The target was a bacterial type II toxin of the MqsR family.

Target sequence: MVSRESILMTDTPYYSLEKIKRLLRNSDTRIITRRDRQEAAALGYADDDEMVDRVSQVTLDEFKKKMPSEDMPGYWQDVYNSIEPDGTKIYIKLQIREESGVIISFKRK

Starting nanobody, numbered sequentially like the target: QVQLVESGGGLVQPGGSLRLSCAASGFTFSDYGMSWVRQAPGEGFEWVSSIIVTGKTYDGDSAKGRFTTSRDDAKNTLYLQMSNLQPEDTGVYYCATVVLPYNLARISSWGQGTQVTVSS

Computed backbone of the complex, before any changes:
Amino acid sequence: MVSRESILMTDTPYYSLEKIKRLLRNSDTRIITRRDRQEAAALGYADDDEMVDRVSQVTLDEFKKKMPSEDMPGYWQDVYNSIEPDGTKIYIKLQIREESGVIISFKRK
Amino acid sequence: QVQLVESGGGLVQPGGSLRLSCAASGFTFSDYGMSWVRQAPGEGFEWVSSIIVTGKTYDGDSAKGRFTTSRDDAKNTLYLQMSNLQPEDTGVYYCATVVLPYNLARISSWGQGTQVTVSS
């Protein structure tokens, strides 16, 4: 079962995707910026609730990379590349900040 | 392996109330938006309402002011509270999972349905 490819895949998300999803479901533990709302609107997502519903469908197989945050030492950013039903690729960047789930990016790739 | 099981239907008089339940299993319920749809005898399917992972609801014309959709993620259960029922509400009520975004949304799984009959 463990393949040489599985052993060489060392990068995993810095933050638990399941914890991010849980935090995003409640507006009290959710952070989304105006810029992300504007980019998501261009993709057909009308509000925060619809953006969160889309992020809830992101899977670990879609994880691309993690990167440290230059603005917030000790924090990271997890990048996911996901595909819309019409084939459009979207770039979703996620973080946990304190006890809040953060959508840092939600845009067309 | 996905299972959606509706219950709570029955015979009621006009003006009556019913609470439908949909027990979900075989998937991570809290990750998916859910819908209620119904089918009257000899008719096509009519969308009744939807609720997404944040709890925000979307109501069809038939549901506005009379039906309330809710979810309990801890119990993997979707609910439809129906009030002021009328004979035109008679039909089989189904729960279903929904994939966003809504301009491309589709129902990916359906339950078996529960019969609601409203008659004098």
């Amino acid at each position: 079962m463990v393949s040489r490819e599985s052993i060489l895949m060392t990068d995993t998300p810095y933050y638990s995707l399941e914890k991010i999803k849980r935090l995003l479901r409640n507006s009290d533990t959710r952070i989304i910026t105006r810029r992300d709302r504007q980019e998501a609107a261009a993709l057909g997502y009308a509000d925060d609730d619809e953006m969160v519903d889309r992020v809830s469908q992101v899977t670990l197989d879609e994880f691309k990379k993690k990167m440290p945050s230059e603005d917030m030492p000790g924090y990271w950013q997890d990048v996911y590349n996901s595909i819309e039903p019409d084939g459009t690729k979207i770039y979703i960047k996620l973080q946990i900040r304190e006890e809040s789930g953060v959508i840092i990016s939600f845009k067309r790739k | 392996q996905v299972q959606l099981v509706e219950s709570g239907g029955g015979l009621v008089q006009p003006g009556g109330s019913l609470r439908l339940s949909c027990a979900a299993s075989g998937f991570t319920f809290s990750d998916y938006g859910m819908s209620w749809v119904r089918q009257a005898p000899g008719e096509g399917f009519e969308w009744v309402s939807s609720i997404i992972v944040t709890g925000k609801t979307y109501d069809g014309d038939s549901a506005k002011g009379r039906f309330t959709t809710s979810r309990d993620d801890a119990k993997n259960t979707l609910y439809l509270q129906m009030s002021n029922l009328q004979p035109e509400d008679t039909g089989v009520y189904y729960c279903a999972t929904v994939v966003l975004p809504y301009n491309l949304a589709r129902i990916s799984s359906w339950g078996q349905g529960t019969q609601v009959t409203v008659s004098s």

All structures and binding outcomes described here were predicted by computation, and none was measured.

T54Y + P101S seemed to hurt predicted binding severely, and no reliable complex was modelled. In the starting design, which served as the parent, CDR2 residue T54 hydrogen-bonded to target D49 and lay against V52, while CDR3 residue P101 only grazed target P85. Tyrosine may have been too bulky, or serine may have loosened the loop.

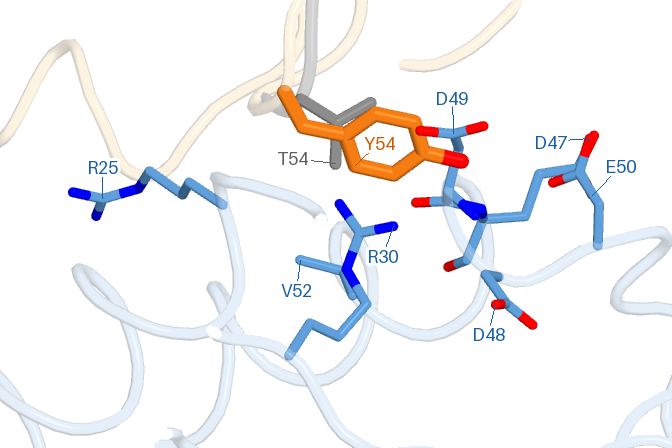
T54Y overlaid on the parent's pose near target R25, D49 and V52, with the old side chain gray, the new one orange and target residues blue. Each close-up shows one of several predicted models, with close polar atoms joined by dashes; the text follows the consensus of the predictions, so the two can differ.

Following L100I + L104E, the binder was predicted to bind more weakly. In CDR3, L100 had brushed target E50 and L104 had rested on target P85; neither replacement kept a stable contact. Glutamate probably suited the nonpolar proline ring less well than leucine.

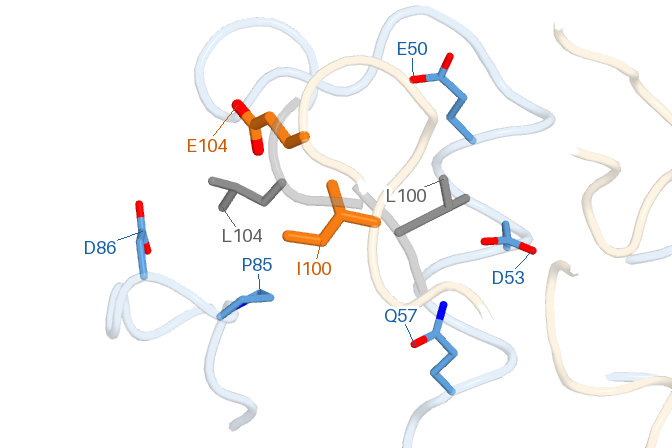
L100I + L104E near target E50, Q57 and P85.

The binder bearing S30G + D31S + Y102W was expected to engage the target far less tightly than the parent, and had no dependable pose. In CDR1, D31 had formed salt bridges with target K21 and R25, which serine cannot make. The backbone of S30 had also bonded to R25, and Y102 in CDR3 had contacted target E50, so any of the changes could have contributed.

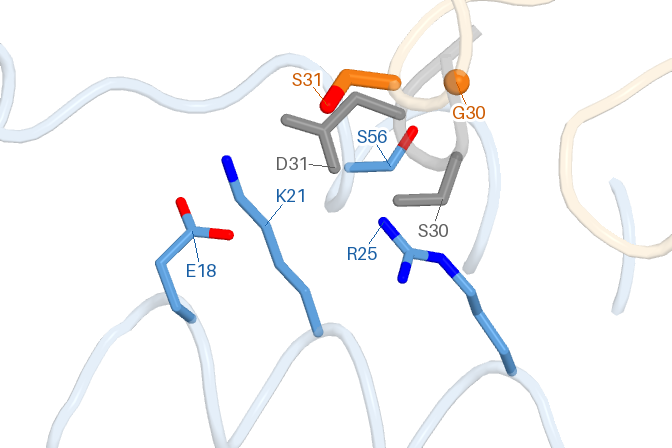
D31S and S30G near target K21, R25 and S56.

With D31Q + Y58W in place, modelled binding was much worse and the placement uncertain. Glutamine removed the charge facing target K21 and R25, while tryptophan removed the CDR2 hydroxyl that could hydrogen-bond to target E50.

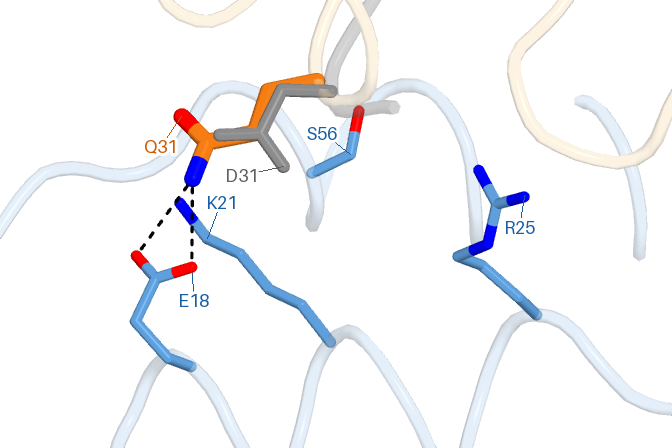
D31Q near target K21, R25 and S56.

Compared with the parent, the mutant carrying S30Q + V53H + P101M showed a large predicted loss of affinity, with no credible complex. CDR2 residue V53 had nestled among target R25, V52, D53 and S56, its backbone bonded to D53. Histidine may have crowded this site, although the other changes confounded that reading.

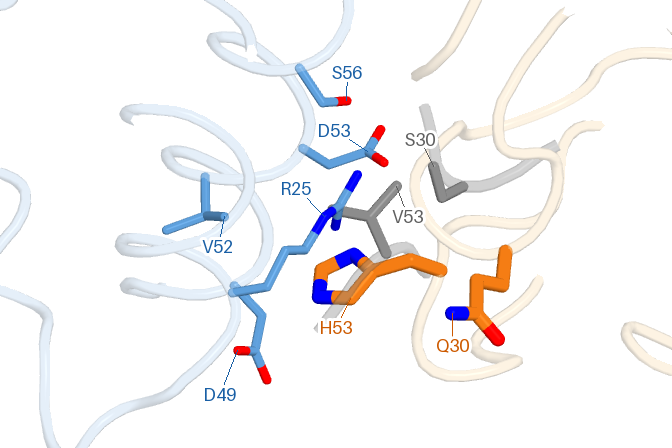
V53H and S30Q near target R25, V52, D53 and S56.

S30Q + D31Y appeared to weaken predicted binding. Q30 leaned on target R25, and Y31 lay against target E18, K21 and R25 while keeping the backbone bond to S56. Binder R106 also reached target P85. These contacts apparently did not make up for the lost salt bridges.

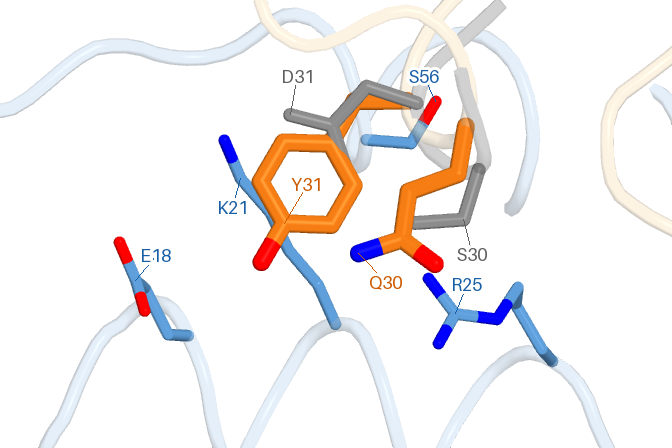
D31Y + S30Q near target E18, K21, R25 and S56.

After D31Y alone, the binder was again predicted to bind more weakly. Y31 touched target K21 and still bonded to S56. Binder V99 gained a backbone bond to target Q57, but the salt bridges and the bond from binder S30 to target R25 disappeared. This single change suggested that the aspartate's charge was valuable despite the nearby acidic target E18.

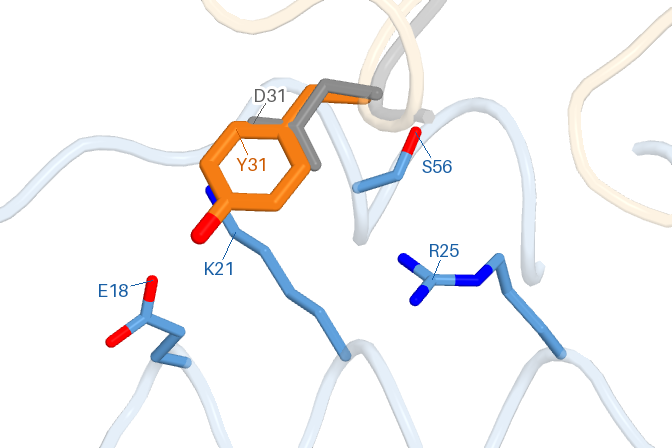
D31Y near target E18, K21, R25 and S56.

The binder bearing Y58I was expected to hold the target far less tightly, and could not be placed with confidence. Isoleucine lacks both the ring and the hydroxyl of the tyrosine that had hydrogen-bonded to target E50, and either might have helped to seat CDR2.

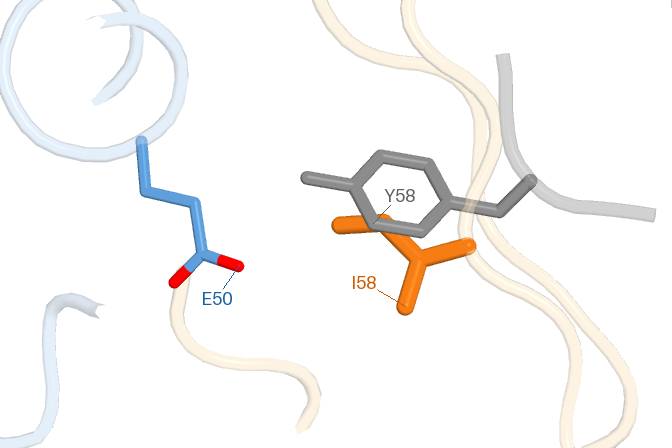
Y58I near target E50.

With L100H + L104T in place, computed binding was much worse. H100 hydrogen-bonded to target Q57 and binder K56 gained a salt bridge with target E50, but T104 lost the leucine's contact with P85. That loss echoed L104E, though the contacts did not explain so large a decline.

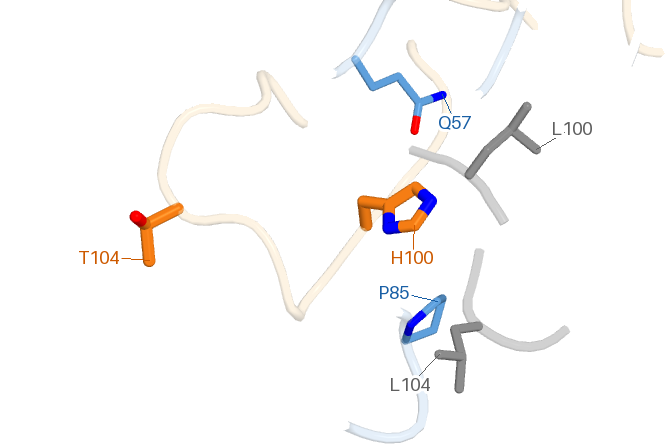
L100H + L104T near target Q57 and P85, with the parent overlaid on the new pose.

Relative to the parent, the mutant carrying D31L + V98T showed a steep drop in predicted affinity and no trustworthy pose. Leucine could not pair electrostatically with target K21 and R25. CDR3 residue V98 had scarcely reached target Q57, making the lost charge the likelier cause.

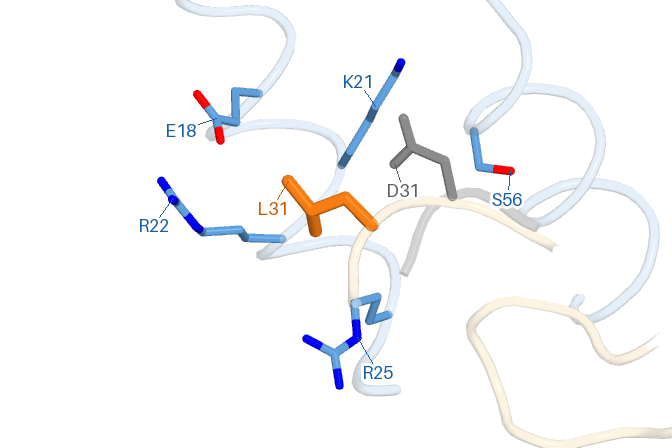
D31L near target K21, R25 and S56.

V99Y + L100Q seemed to help predicted binding, and this mutant became the parent. Both CDR3 positions had made only marginal contact. Y99 now lay against target P85 and bonded through its backbone to Q57, while Q100 hydrogen-bonded to target E50 and the backbone of G44. Elsewhere, binder G33 gained a backbone bond to target D53, binder P101 met E50, and binder R106 formed a salt bridge with E84. The ring and the amide together appeared to engage more of the target with CDR3.

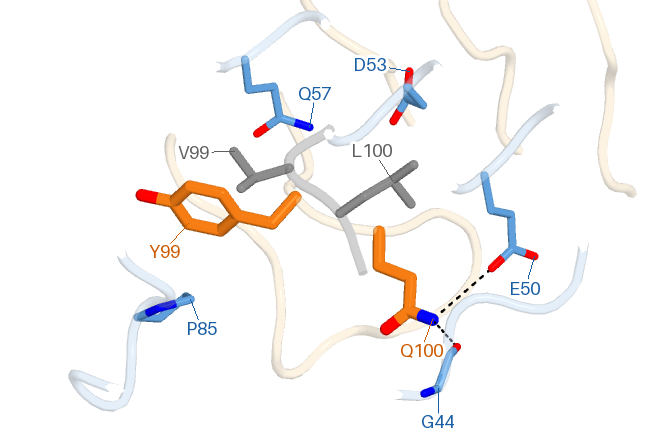
V99Y + L100Q near target G44, E50, Q57 and P85.

Following G33H + K56I + Y99P, the binder was predicted to bind far more weakly, with no reliable pose. Histidine added bulk where G33 approached target D53, isoleucine removed the charge that paired K56 with target D47, and proline removed the ring and backbone NH of Y99. Each was a plausible cause.

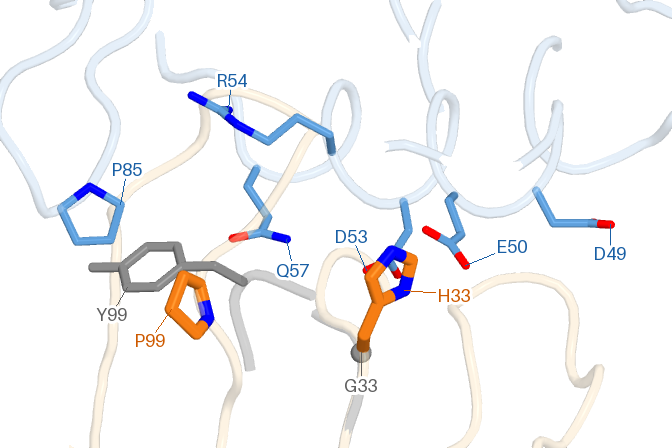
Y99P and G33H overlaid on the parent's pose near target D53, R54, Q57 and P85.

The binder bearing V98T was expected to engage the target more tightly than the parent, and replaced it. Position 98 made the same backbone bond to target Q57 before and after. However, binder Y99 now also pressed against Q57, and binder R106 reached target Y45 and the backbone of L43. Threonine probably acted indirectly by adjusting CDR3. The result also pointed to D31L in the earlier pairing, although the parent had differed.

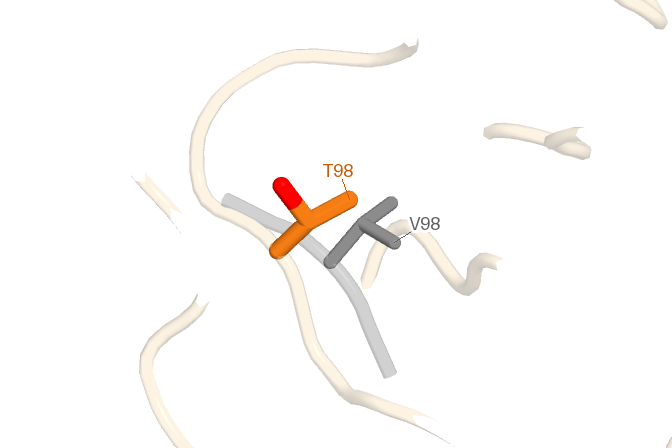
V98T, with no target residue close enough to be drawn.

With Y32L + P101K + A105V in place, modelled binding was much worse and no convincing complex emerged. Binder Y32 had rested on target Q57 and binder P101 on E50, while A105 had skimmed target P85. Lysine might have complemented E50, but losing the proline or the tyrosine ring, or enlarging the alanine, could have disturbed the loops.

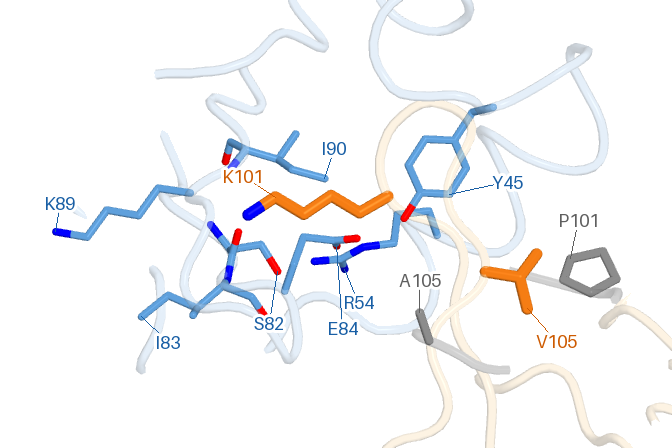
A105V and P101K overlaid on the parent's pose near target Y45, R54 and E84.

In comparison to the parent, the mutant carrying S30A + T54I + Y99F showed a predicted gain in affinity and was carried forward. I54 gave up the hydrogen bond to target D49 but lay against D49 and R25. F99 kept contact with target R54, Q57 and P85 and added E84, and binder K56 gained a salt bridge with D49. A30 lost the backbone bond to target R25, binder G33 its bond to D53, and binder V53 its contact with V52. Nonpolar packing and the added salt bridge may have outweighed these losses, but no change was tested alone.

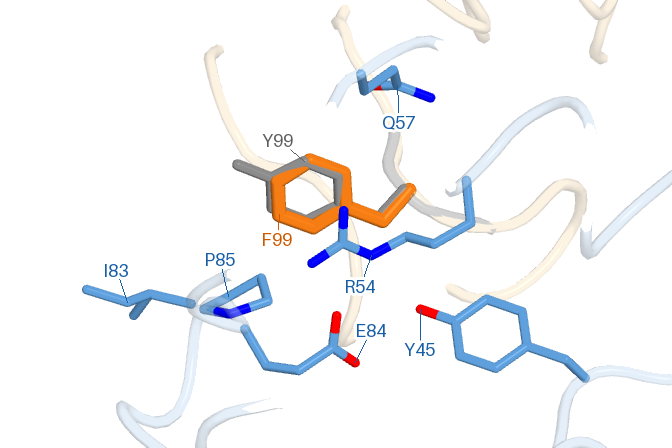
Y99F near target R54, Q57, E84 and P85.

Y32I + Y102R + R106Y appeared to impair predicted binding. I32 still touched target Q57, and R102 exchanged a hydrogen bond with target E50 for a salt bridge. Y106 lay on target E84 and P85 but lacked the arginine's salt bridge to E84 and hydrogen bonds to L43 and Y45. Binder Q100 also traded its bonds to target G44 and E50 for one to the L43 backbone. Disruption of this polar network probably outweighed the new ion pair.

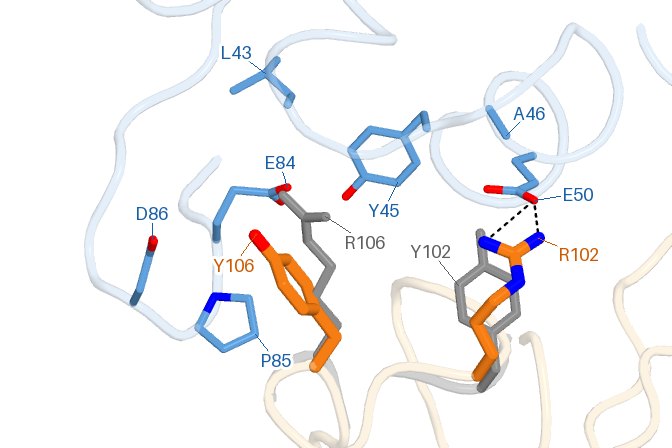
R106Y and Y102R near target L43, Y45, E50 and E84.

Following D31Q + Y58E, the binder was predicted to bind far more weakly, and its pose was unresolved. Q31 again lacked the charge for target K21 and R25. Y58 had by now only grazed target D49 and E50, but glutamate there may have been repelled by both.

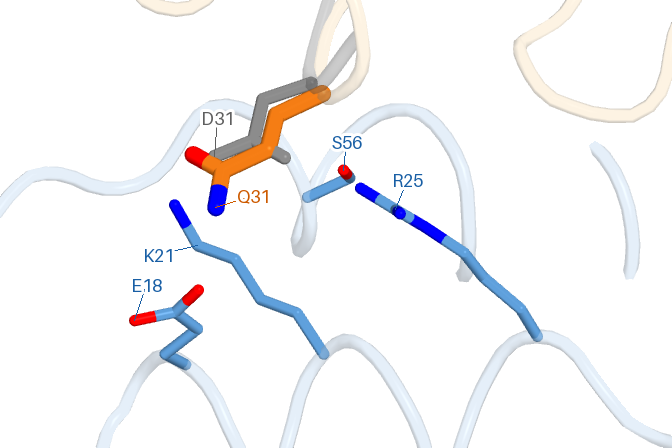
D31Q overlaid on the parent's pose near target K21, R25 and S56.

The best design overall carried S30A + T54I + V98T + V99F + L100Q. It was predicted to bind far better than the starting nanobody, with a confidently modelled interface.

Final sequence: QVQLVESGGGLVQPGGSLRLSCAASGFTFADYGMSWVRQAPGEGFEWVSSIIVIGKTYDGDSAKGRFTTSRDDAKNTLYLQMSNLQPEDTGVYYCATTFQPYNLARISSWGQGTQVTVSS

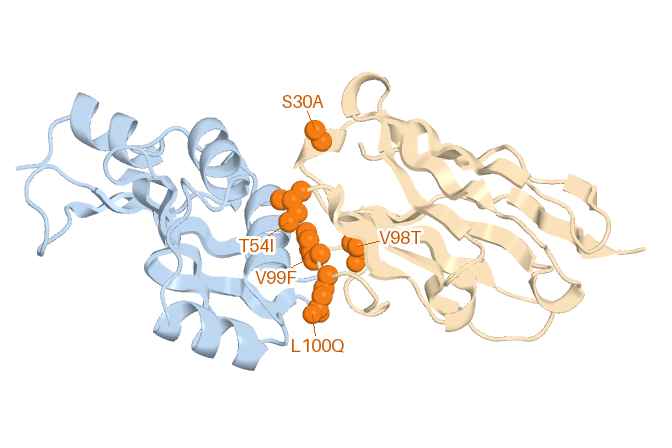
The final complex, with the target pale blue, the binder pale orange and side chains differing from the start shown as orange spheres.

For this target, the predictions favor an aspartate at binder position 31, facing target K21 and R25. Against the helix bearing target D49, D53 and S56, they favor compact branched side chains at binder positions 52 to 54, with K56 pairing with target D47 and D49. In CDR3 they favor threonine at 98 and an aromatic ring at 99, against target R54, Q57, E84 and P85. They also favor hydrogen-bonding side chains, Q100 and Y102, at target E50, and R106 linking target L43, Y45 and E84.

The predictions weigh most directly against replacing binder D31 with a neutral residue and against replacing Y58, despite its slight final contact. With less certainty, because these changes came in groups, they also disfavor rings at binder positions 33, 53 and 54, polar residues at 104, and loss of P101.